# Editing a minibinder against a phage tail terminator protein

The starting design is a helical minibinder of 77 residues, with no reliably modelled position on its target, a phage tail terminator protein from Sulfitobacter. Every structure and outcome here is computed, and none is measured.

Target sequence: MIDDVIARLKERVTDLRRVEGAAGFTAIMERRAWPENTPAAYVIPVSLAGGAATGGANSYLQATVETIGVVLILRPNDRLGTRGIEPVEGLKADVIAALAGWAPGDQTGDFTLKGGRMTNVQAGAFAYQIDFAISDQLRILS

Starting binder sequence: SMSLEEKVKEILDEELSDEFIEIMKDLSDGEIEEVIEILFNMVVSQLEEQGVDVSSEETKEEIRRIIREAIEKKKNQ

Backbone model:
């Protein structure tokens, strides 16, 4: 799931200088230093919610909703290709276009936009986090 | 229809997290002015998408003033 989102963003949002996962995000938070090469994206898990569950002698089925976050790190002077669009709004639009309504696999639901907010400002850079939810079904056979 | 001030405040309420507001409380006056300009650019972009005419310098200064007042209010809560 996370790796599929990273690959999708690398393919579809080519203005991103870097796309990494939770380990990369943890590393920049521990160092308290934003990446030098911006704009950058970090795909992180946010939550997993369990819904209705059923089970028989040999199976367990449960509806789930997973929320992932795309954390954009950008600076005011970042430029987005040839479009000349303001960086926050341009990247927000591009990430939404890449993920909203997209299924990472044949057996999953599509990502739905949950929302986006600025979550941090530090050393002249911004963190804007966009959350996406996806419904799936947990199936455990015994 | 919503006034310019109501539209700007709605955008700010939707776009800013509680965590971001808490960080702003510790920023210097210079850092706050930098944040205001960033928020101004974001708000102008969204207003343009809604069809609001923001081309005049008078309107832009009004937007900056509304943002500054909203930020000061949130800092004092």
């Amino acid at each position: 799931m996370i790796d599929d989102v990273i690959a999708r963003l690398k393919e579809r949002v080519t203005d991103l200088r870097r796309v990494e996962g939770a380990a990369g995000f943890t590393a920049i938070m521990e160092r308290r230093a934003w990446p030098e090469n911006t704009p950058a994206a970090y795909v992180i898990p946010v939550s997993l919610a369990g819904g209705a569950a059923t089970g028989g002698a040999n199976s367990y089925l449960q509806a789930t909703v997973e929320t992932i976050g795309v954390v954009l790190i950008l600076r005011p002077n970042d430029r987005l290709g040839t479009r000349g669009i303001e960086p926050v709004e341009g990247l927000k639009a591009d990430v939404i276009a890449a993920l909203a309504g997209w299924a990472p696999g044949d057996q999953t639901g599509d990502f739905t936009l949950k929302g986006g907010r600025m979550t941090n400002v530090q050393a002249g850079a911004f963190a804007y986090q966009i959350d996406f939810a996806i419904s799936d079904q947990l199936r455990i056979l015994s | 229809s919503m006034s310019l001030e109501e539209k700007v405040k709605e955008i700010l309420d939707e776009e800013l997290s509680d965590e971001f507001i808490e960080i702003m409380k510790d920023l210097s006056d210079g850092e706050i002015e930098e944040v205001i300009e960033i928020l101004f650019n974001m708000v102008v972009s969204q207003l343009e998408e809604q069809g609001v005419d923001v081309s005049s310098e008078e309107t832009k200064e009004e937007i900056r003033r509304i943002i500054r007042e909203a930020i000061e209010k949130k800092k004092n809560q």

Each variant is built on the baseline, the best design so far. Edits always refer to binder residues.

## E15A

Problem: How does E15A alter the predicted interaction with the target?

Solution: It weakens it, so the baseline stays. The edit removes an acidic side chain from helix 1, but neither design docks convincingly, so contacts cannot explain the loss.

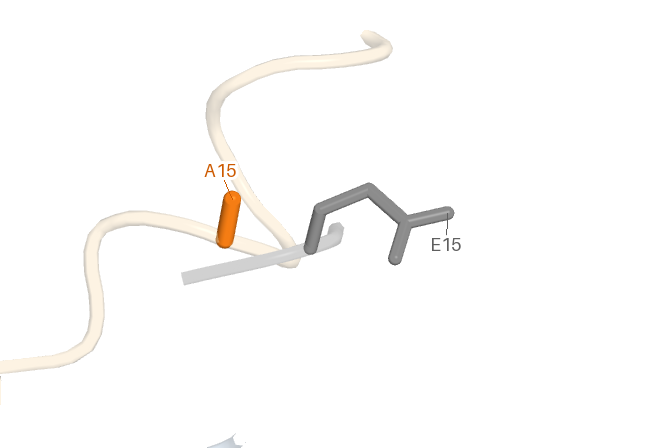
E15A, with the old binder laid onto the new pose, the old side chain gray and the new one orange; target residues, blue in close-ups, are too distant to draw. The close-ups each come from a single predicted structure, whose polar contacts are dashed; the description keeps to bonds found in a majority of the models.

## I38T

Problem: Is I38T worth synthesizing for tighter binding?

Solution: Very likely: predicted binding is far better, and this becomes the baseline. A defined pose emerges, with T38 in helix 3 resting against target F126. The smaller threonine may let the helix settle where isoleucine cannot.

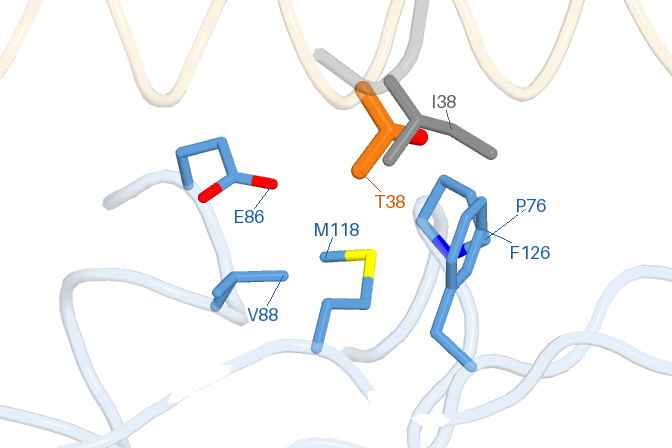
I38T with target P76, E86, V88, M118 and F126.

## I23Q

Problem: Would I23Q be expected to bind less well than the baseline?

Solution: Yes, so it is dropped. Either side chain at this helix 2 position lies against target N120, and the new amide finds no hydrogen bond. Binder L16 gains contact with target M118, while binder S17 loses target R117.

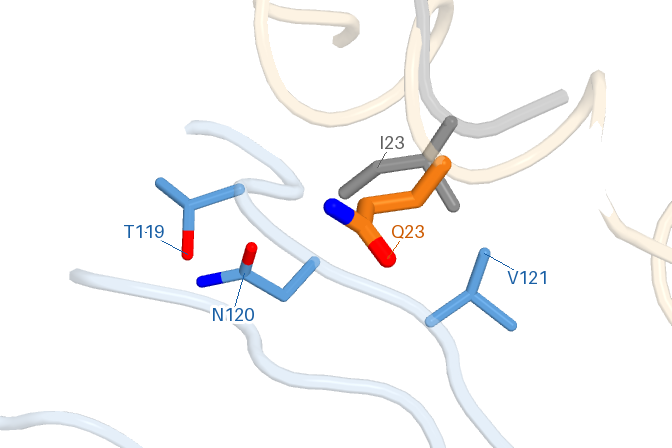
I23Q with target T119, N120 and V121.

## F20A, I23Q and M42I

Problem: How do F20A, I23Q and M42I alter the predicted interaction?

Solution: They strengthen it and make the new baseline. In helix 2, A20 keeps the phenylalanine's contacts with target M118, T119 and N120 but gives up V121 and F126. Q23 now hydrogen-bonds to the backbone of target V121. In helix 3, I42 trades methionine's contact with target E89 for V88 and Y128, more natural partners for a hydrophobic side chain.

Elsewhere, binder S17 gains a hydrogen bond to the target T119 backbone, and binder L16 and L27 meet target M118 and Q122. Binder E15 loses its salt bridge to target K92, and binder S17 and V35 leave target R117 and F126. Removing the ring may let helix 2 approach the strand, which would explain why Q23 bonds only now, but no single edit can be credited.

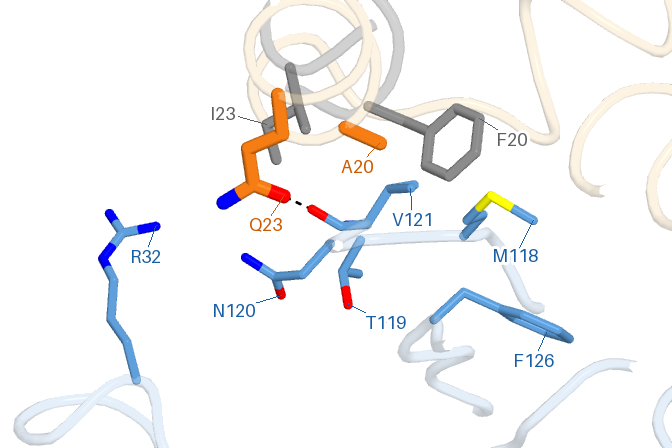
F20A and I23Q with target R32, M118 to V121 and F126.

## E15Q and A20N

Problem: Is the E15Q, A20N variant worth synthesizing?

Solution: No, predicted binding is far worse, and the baseline stays. The pose becomes uncertain. In the baseline, E15 hydrogen-bonds to target Y128 and the M118 backbone, and A20 sits against the same strand as M118. Asparagine may be too large and polar there, though the edits are not separated.

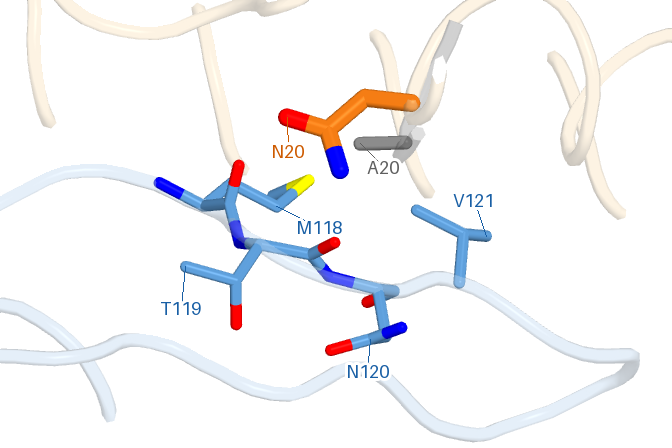
A20N laid onto the baseline pose, with target M118 to V121.

## E19T and Q23M

Problem: Would the E19T, Q23M variant be expected to bind less well?

Solution: Yes, much less well, so it is discarded. Position 19 in helix 2 only grazes target T119 and N120, before and after. M23 still touches target V121 but loses N120 and the backbone hydrogen bond, which is the likelier cost.

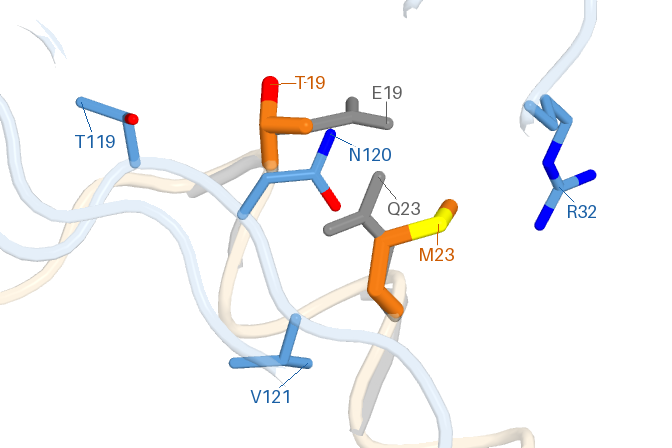
Q23M and E19T with target R32, T119, N120 and V121.

## E15R and N41F

Problem: How do E15R and N41F alter the predicted interaction?

Solution: They weaken it greatly and are not kept. No dependable pose remains. Binder N41, in helix 3, lies against target E86 in the baseline, and a bulky nonpolar ring may suit that acidic neighbour poorly. The charge reversal at binder position 15 could also contribute.

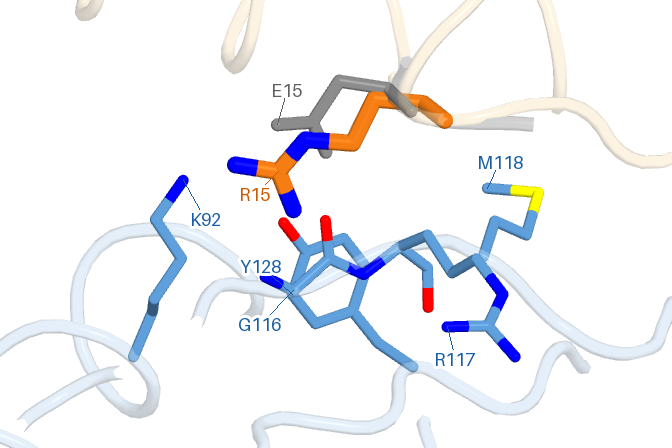
E15R laid onto the baseline pose, with target K92, G116, R117, M118 and Y128.

## V35A

Problem: Is V35A worth synthesizing?

Solution: No, it is predicted to bind far worse, and valine stays. V35 in helix 3 only brushes target M118 and V121, yet alanine leaves the docking unresolved. Such light contacts hardly explain this; valine may also support the binder's own fold.

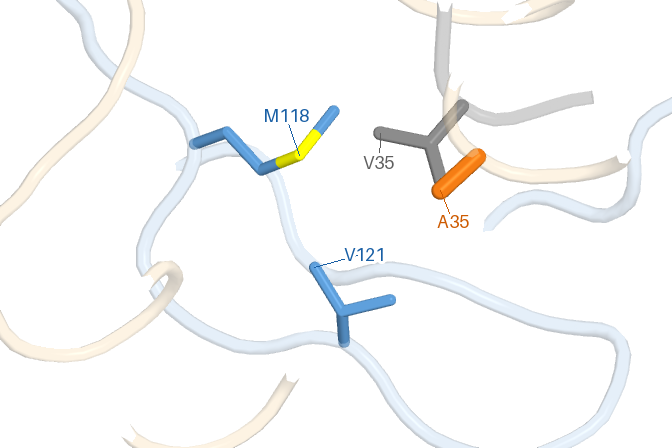
V35A with target M118 and V121.

## E34L and V35W

Problem: Would the E34L, V35W variant be expected to bind less well?

Solution: Yes, by a wide margin, so the baseline holds. The model cannot place this binder with confidence. Tryptophan may crowd the space beside target M118 and V121, while leucine replaces the helix 3 glutamate that rests on target P76. Either could be responsible.

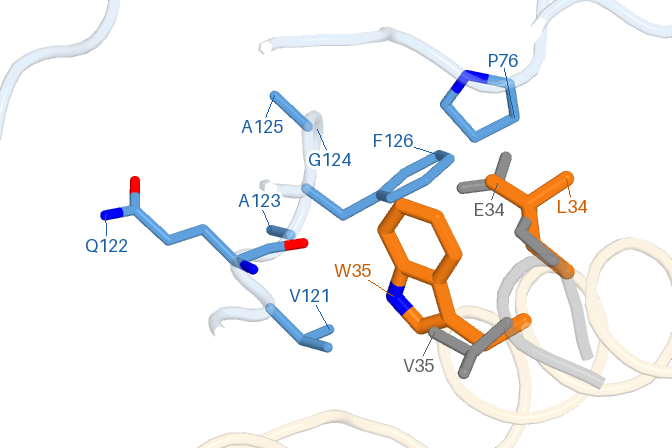
V35W and E34L with target P76 and V121 to F126.

## L16I and Q23N

Problem: How do L16I and Q23N alter the predicted interaction?

Solution: They weaken it and are set aside. Loop residue 16 touches target M118 either way. N23 hydrogen-bonds to target N120, as binder E19 now does, but loses V121. The shorter amide apparently cannot reach that backbone, though L16I may share the cost.

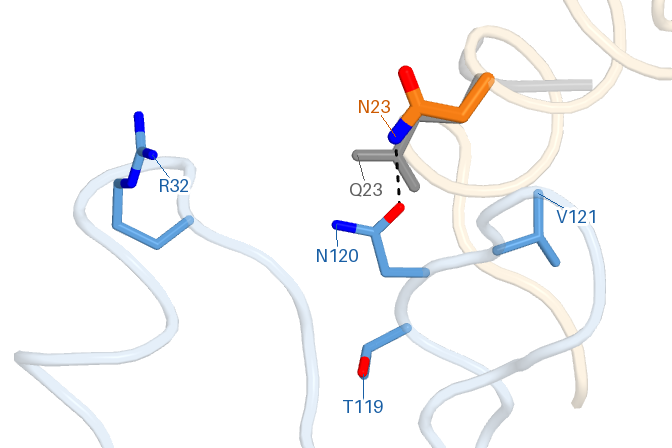
Q23N with target R32, T119, N120 and V121.

## E15R and Q46E

Problem: Is the E15R, Q46E variant worth synthesizing?

Solution: Probably not: predicted binding is about the same, so the baseline stays. R15 keeps the backbone bond with target M118 and exchanges the hydrogen bond to Y128 for one to the G116 backbone. Position 46 in helix 3 skims target K92 either way. Arginine's tolerance here suggests that N41F drives the earlier loss with E15R.

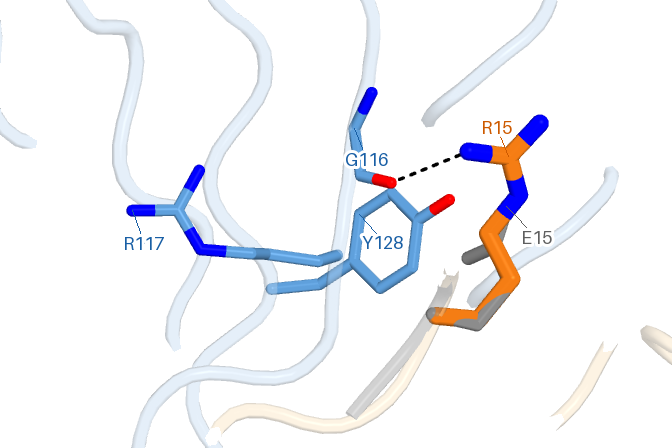
E15R with target G116, R117 and Y128.

## S17W and E34Y

Problem: Would the S17W, E34Y variant be expected to bind less well?

Solution: Yes, far less well, and neither edit is kept. The binder loses its defined placement. Loop residue S17 hydrogen-bonds to the backbone of target M118 and T119, a close fit that tryptophan probably disrupts. Tyrosine near target P76 may add to the damage.

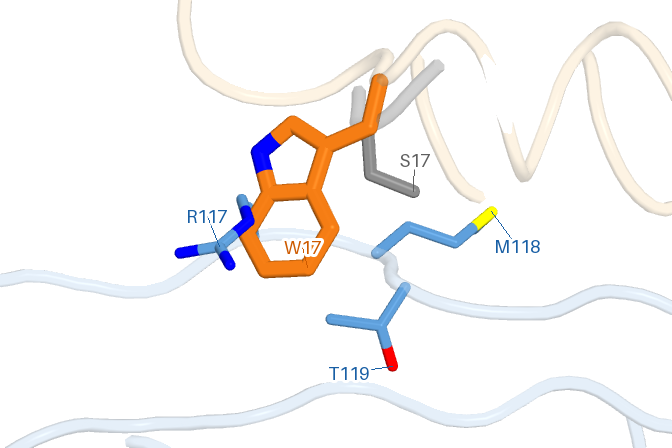
S17W laid onto the baseline pose, with target R117, M118 and T119.

## A20R and M24D

Problem: How do A20R and M24D alter the predicted interaction?

Solution: They weaken it sharply, leaving the baseline in place. No credible pose is found. Both put charges on helix 2: arginine where alanine meets the target strand, and aspartate where methionine lightly touches target M118 and V121. Burying either is probably costly.

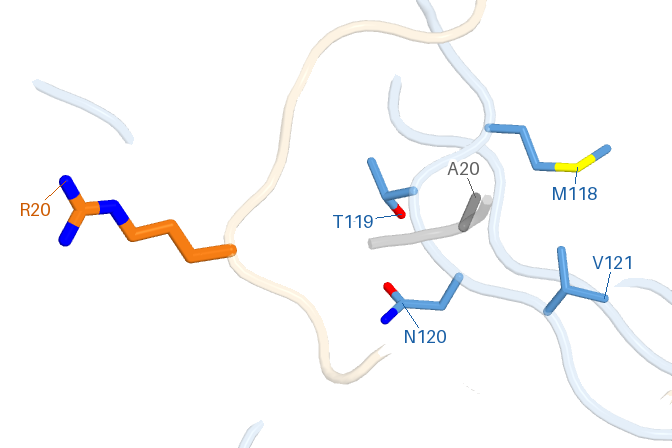
A20R laid onto the baseline pose, with target M118 to V121.

## A20K

Problem: Is A20K worth synthesizing?

Solution: No, predicted binding is far worse, and alanine stays. This edit alone unsettles the pose. Since phenylalanine and alanine both allow docking against target M118 to N120, while variants with asparagine, arginine or lysine do not, the site seems to need a nonpolar residue.

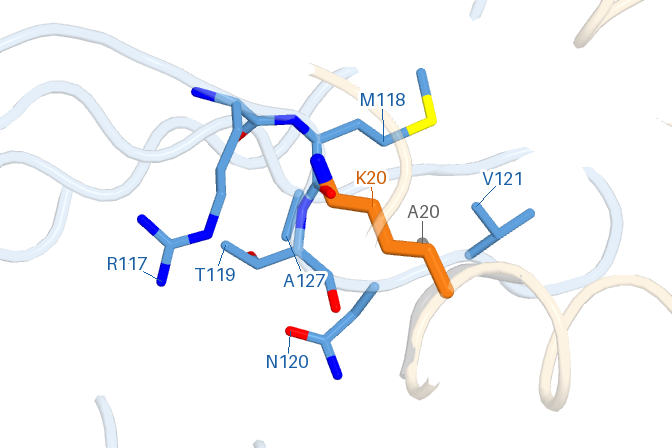
A20K laid onto the baseline pose, with target R117 to V121 and A127.

## E31M

Problem: Would E31M be expected to bind less well?

Solution: Yes, much less well, so glutamate stays. This helix 3 residue moves from target A123 to P76 and G124. Binder V35 gains target F126, while binder S45 loses target E89. The helix may shift unfavorably, but the contacts do not explain so large a drop.

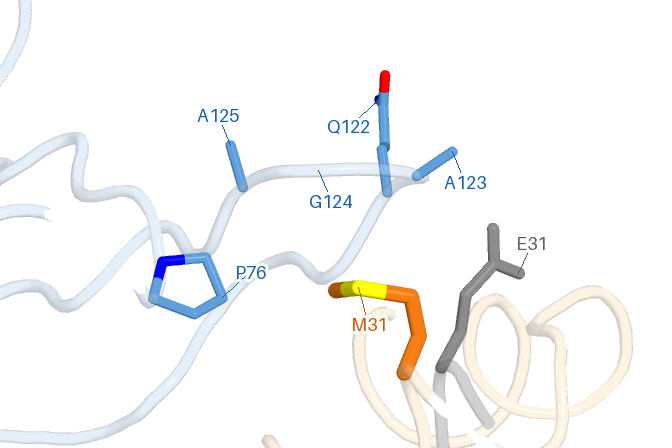
E31M with target P76 and Q122 to A125.

## E15Q and E19Q

Problem: How do E15Q and E19Q alter the predicted interaction?

Solution: They strengthen it, and both enter the baseline. Q15 keeps the hydrogen bonds to target Y128 and the M118 backbone and adds one to the G116 backbone, plausibly because an amide can donate as well as accept. Q19 remains at the fringe of target T119 and N120, and binder V35 settles against target M118. The credit cannot be divided, but the result points to A20N as the cause of the earlier loss with E15Q.

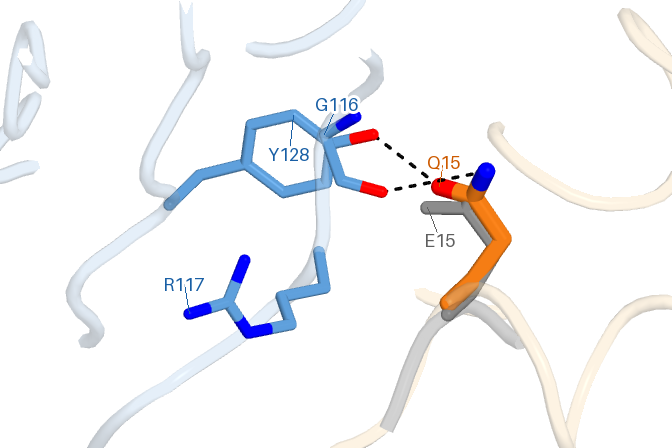
E15Q with target G116, R117 and Y128.

## The resulting design

The best design carries E15Q, E19Q, F20A, I23Q, I38T and M42I. It has a confidently modelled interface and far better predicted binding than the start.

Final binder sequence: SMSLEEKVKEILDEQLSDQAIEQMKDLSDGEIEEVIETLFNIVVSQLEEQGVDVSSEETKEEIRRIIREAIEKKKNQ

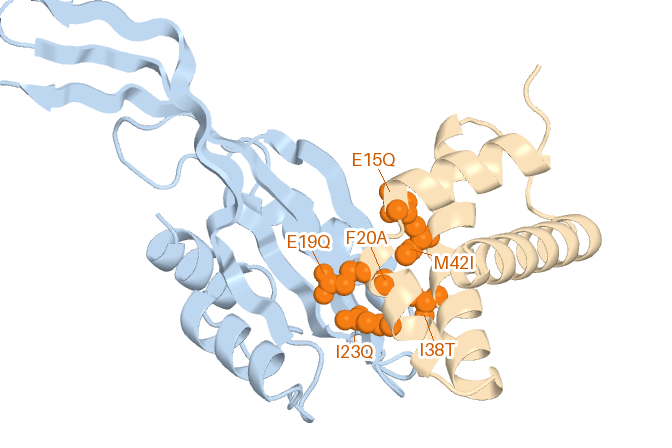
The whole final complex, with the target pale blue, the binder pale orange and side chains that differ from the start as orange spheres.

## What this target wants

The predictions favor hydrogen bonds to the backbone of the target strand from G116 to V121. Binder Q15, S17 and Q23 supply them, with the glutamine at 23 apparently useful only once its surroundings fit. Between them, position 20 suits a nonpolar residue, alanine in the best design.

They also favor modestly sized side chains over the target's hydrophobic patch. Binder L16, V35, T38 and L39 surround target M118, T38 also meets F126, and I42 covers V88 and Y128. Threonine at 38 is the clearest individual gain. At the rim, binder L27 lies along target V121 to A123, while polar E31, E34, N41 and S45 meet target A123, P76, E86 and E89, respectively.

The predictions argue against lysine at binder position 20, alanine at 35 and methionine at 31. On less direct evidence from combined edits, they also discourage other polar residues at 20, losing the glutamine at 23, aspartate at 24, leucine at 34, and large aromatics at 17, 34, 35 or 41.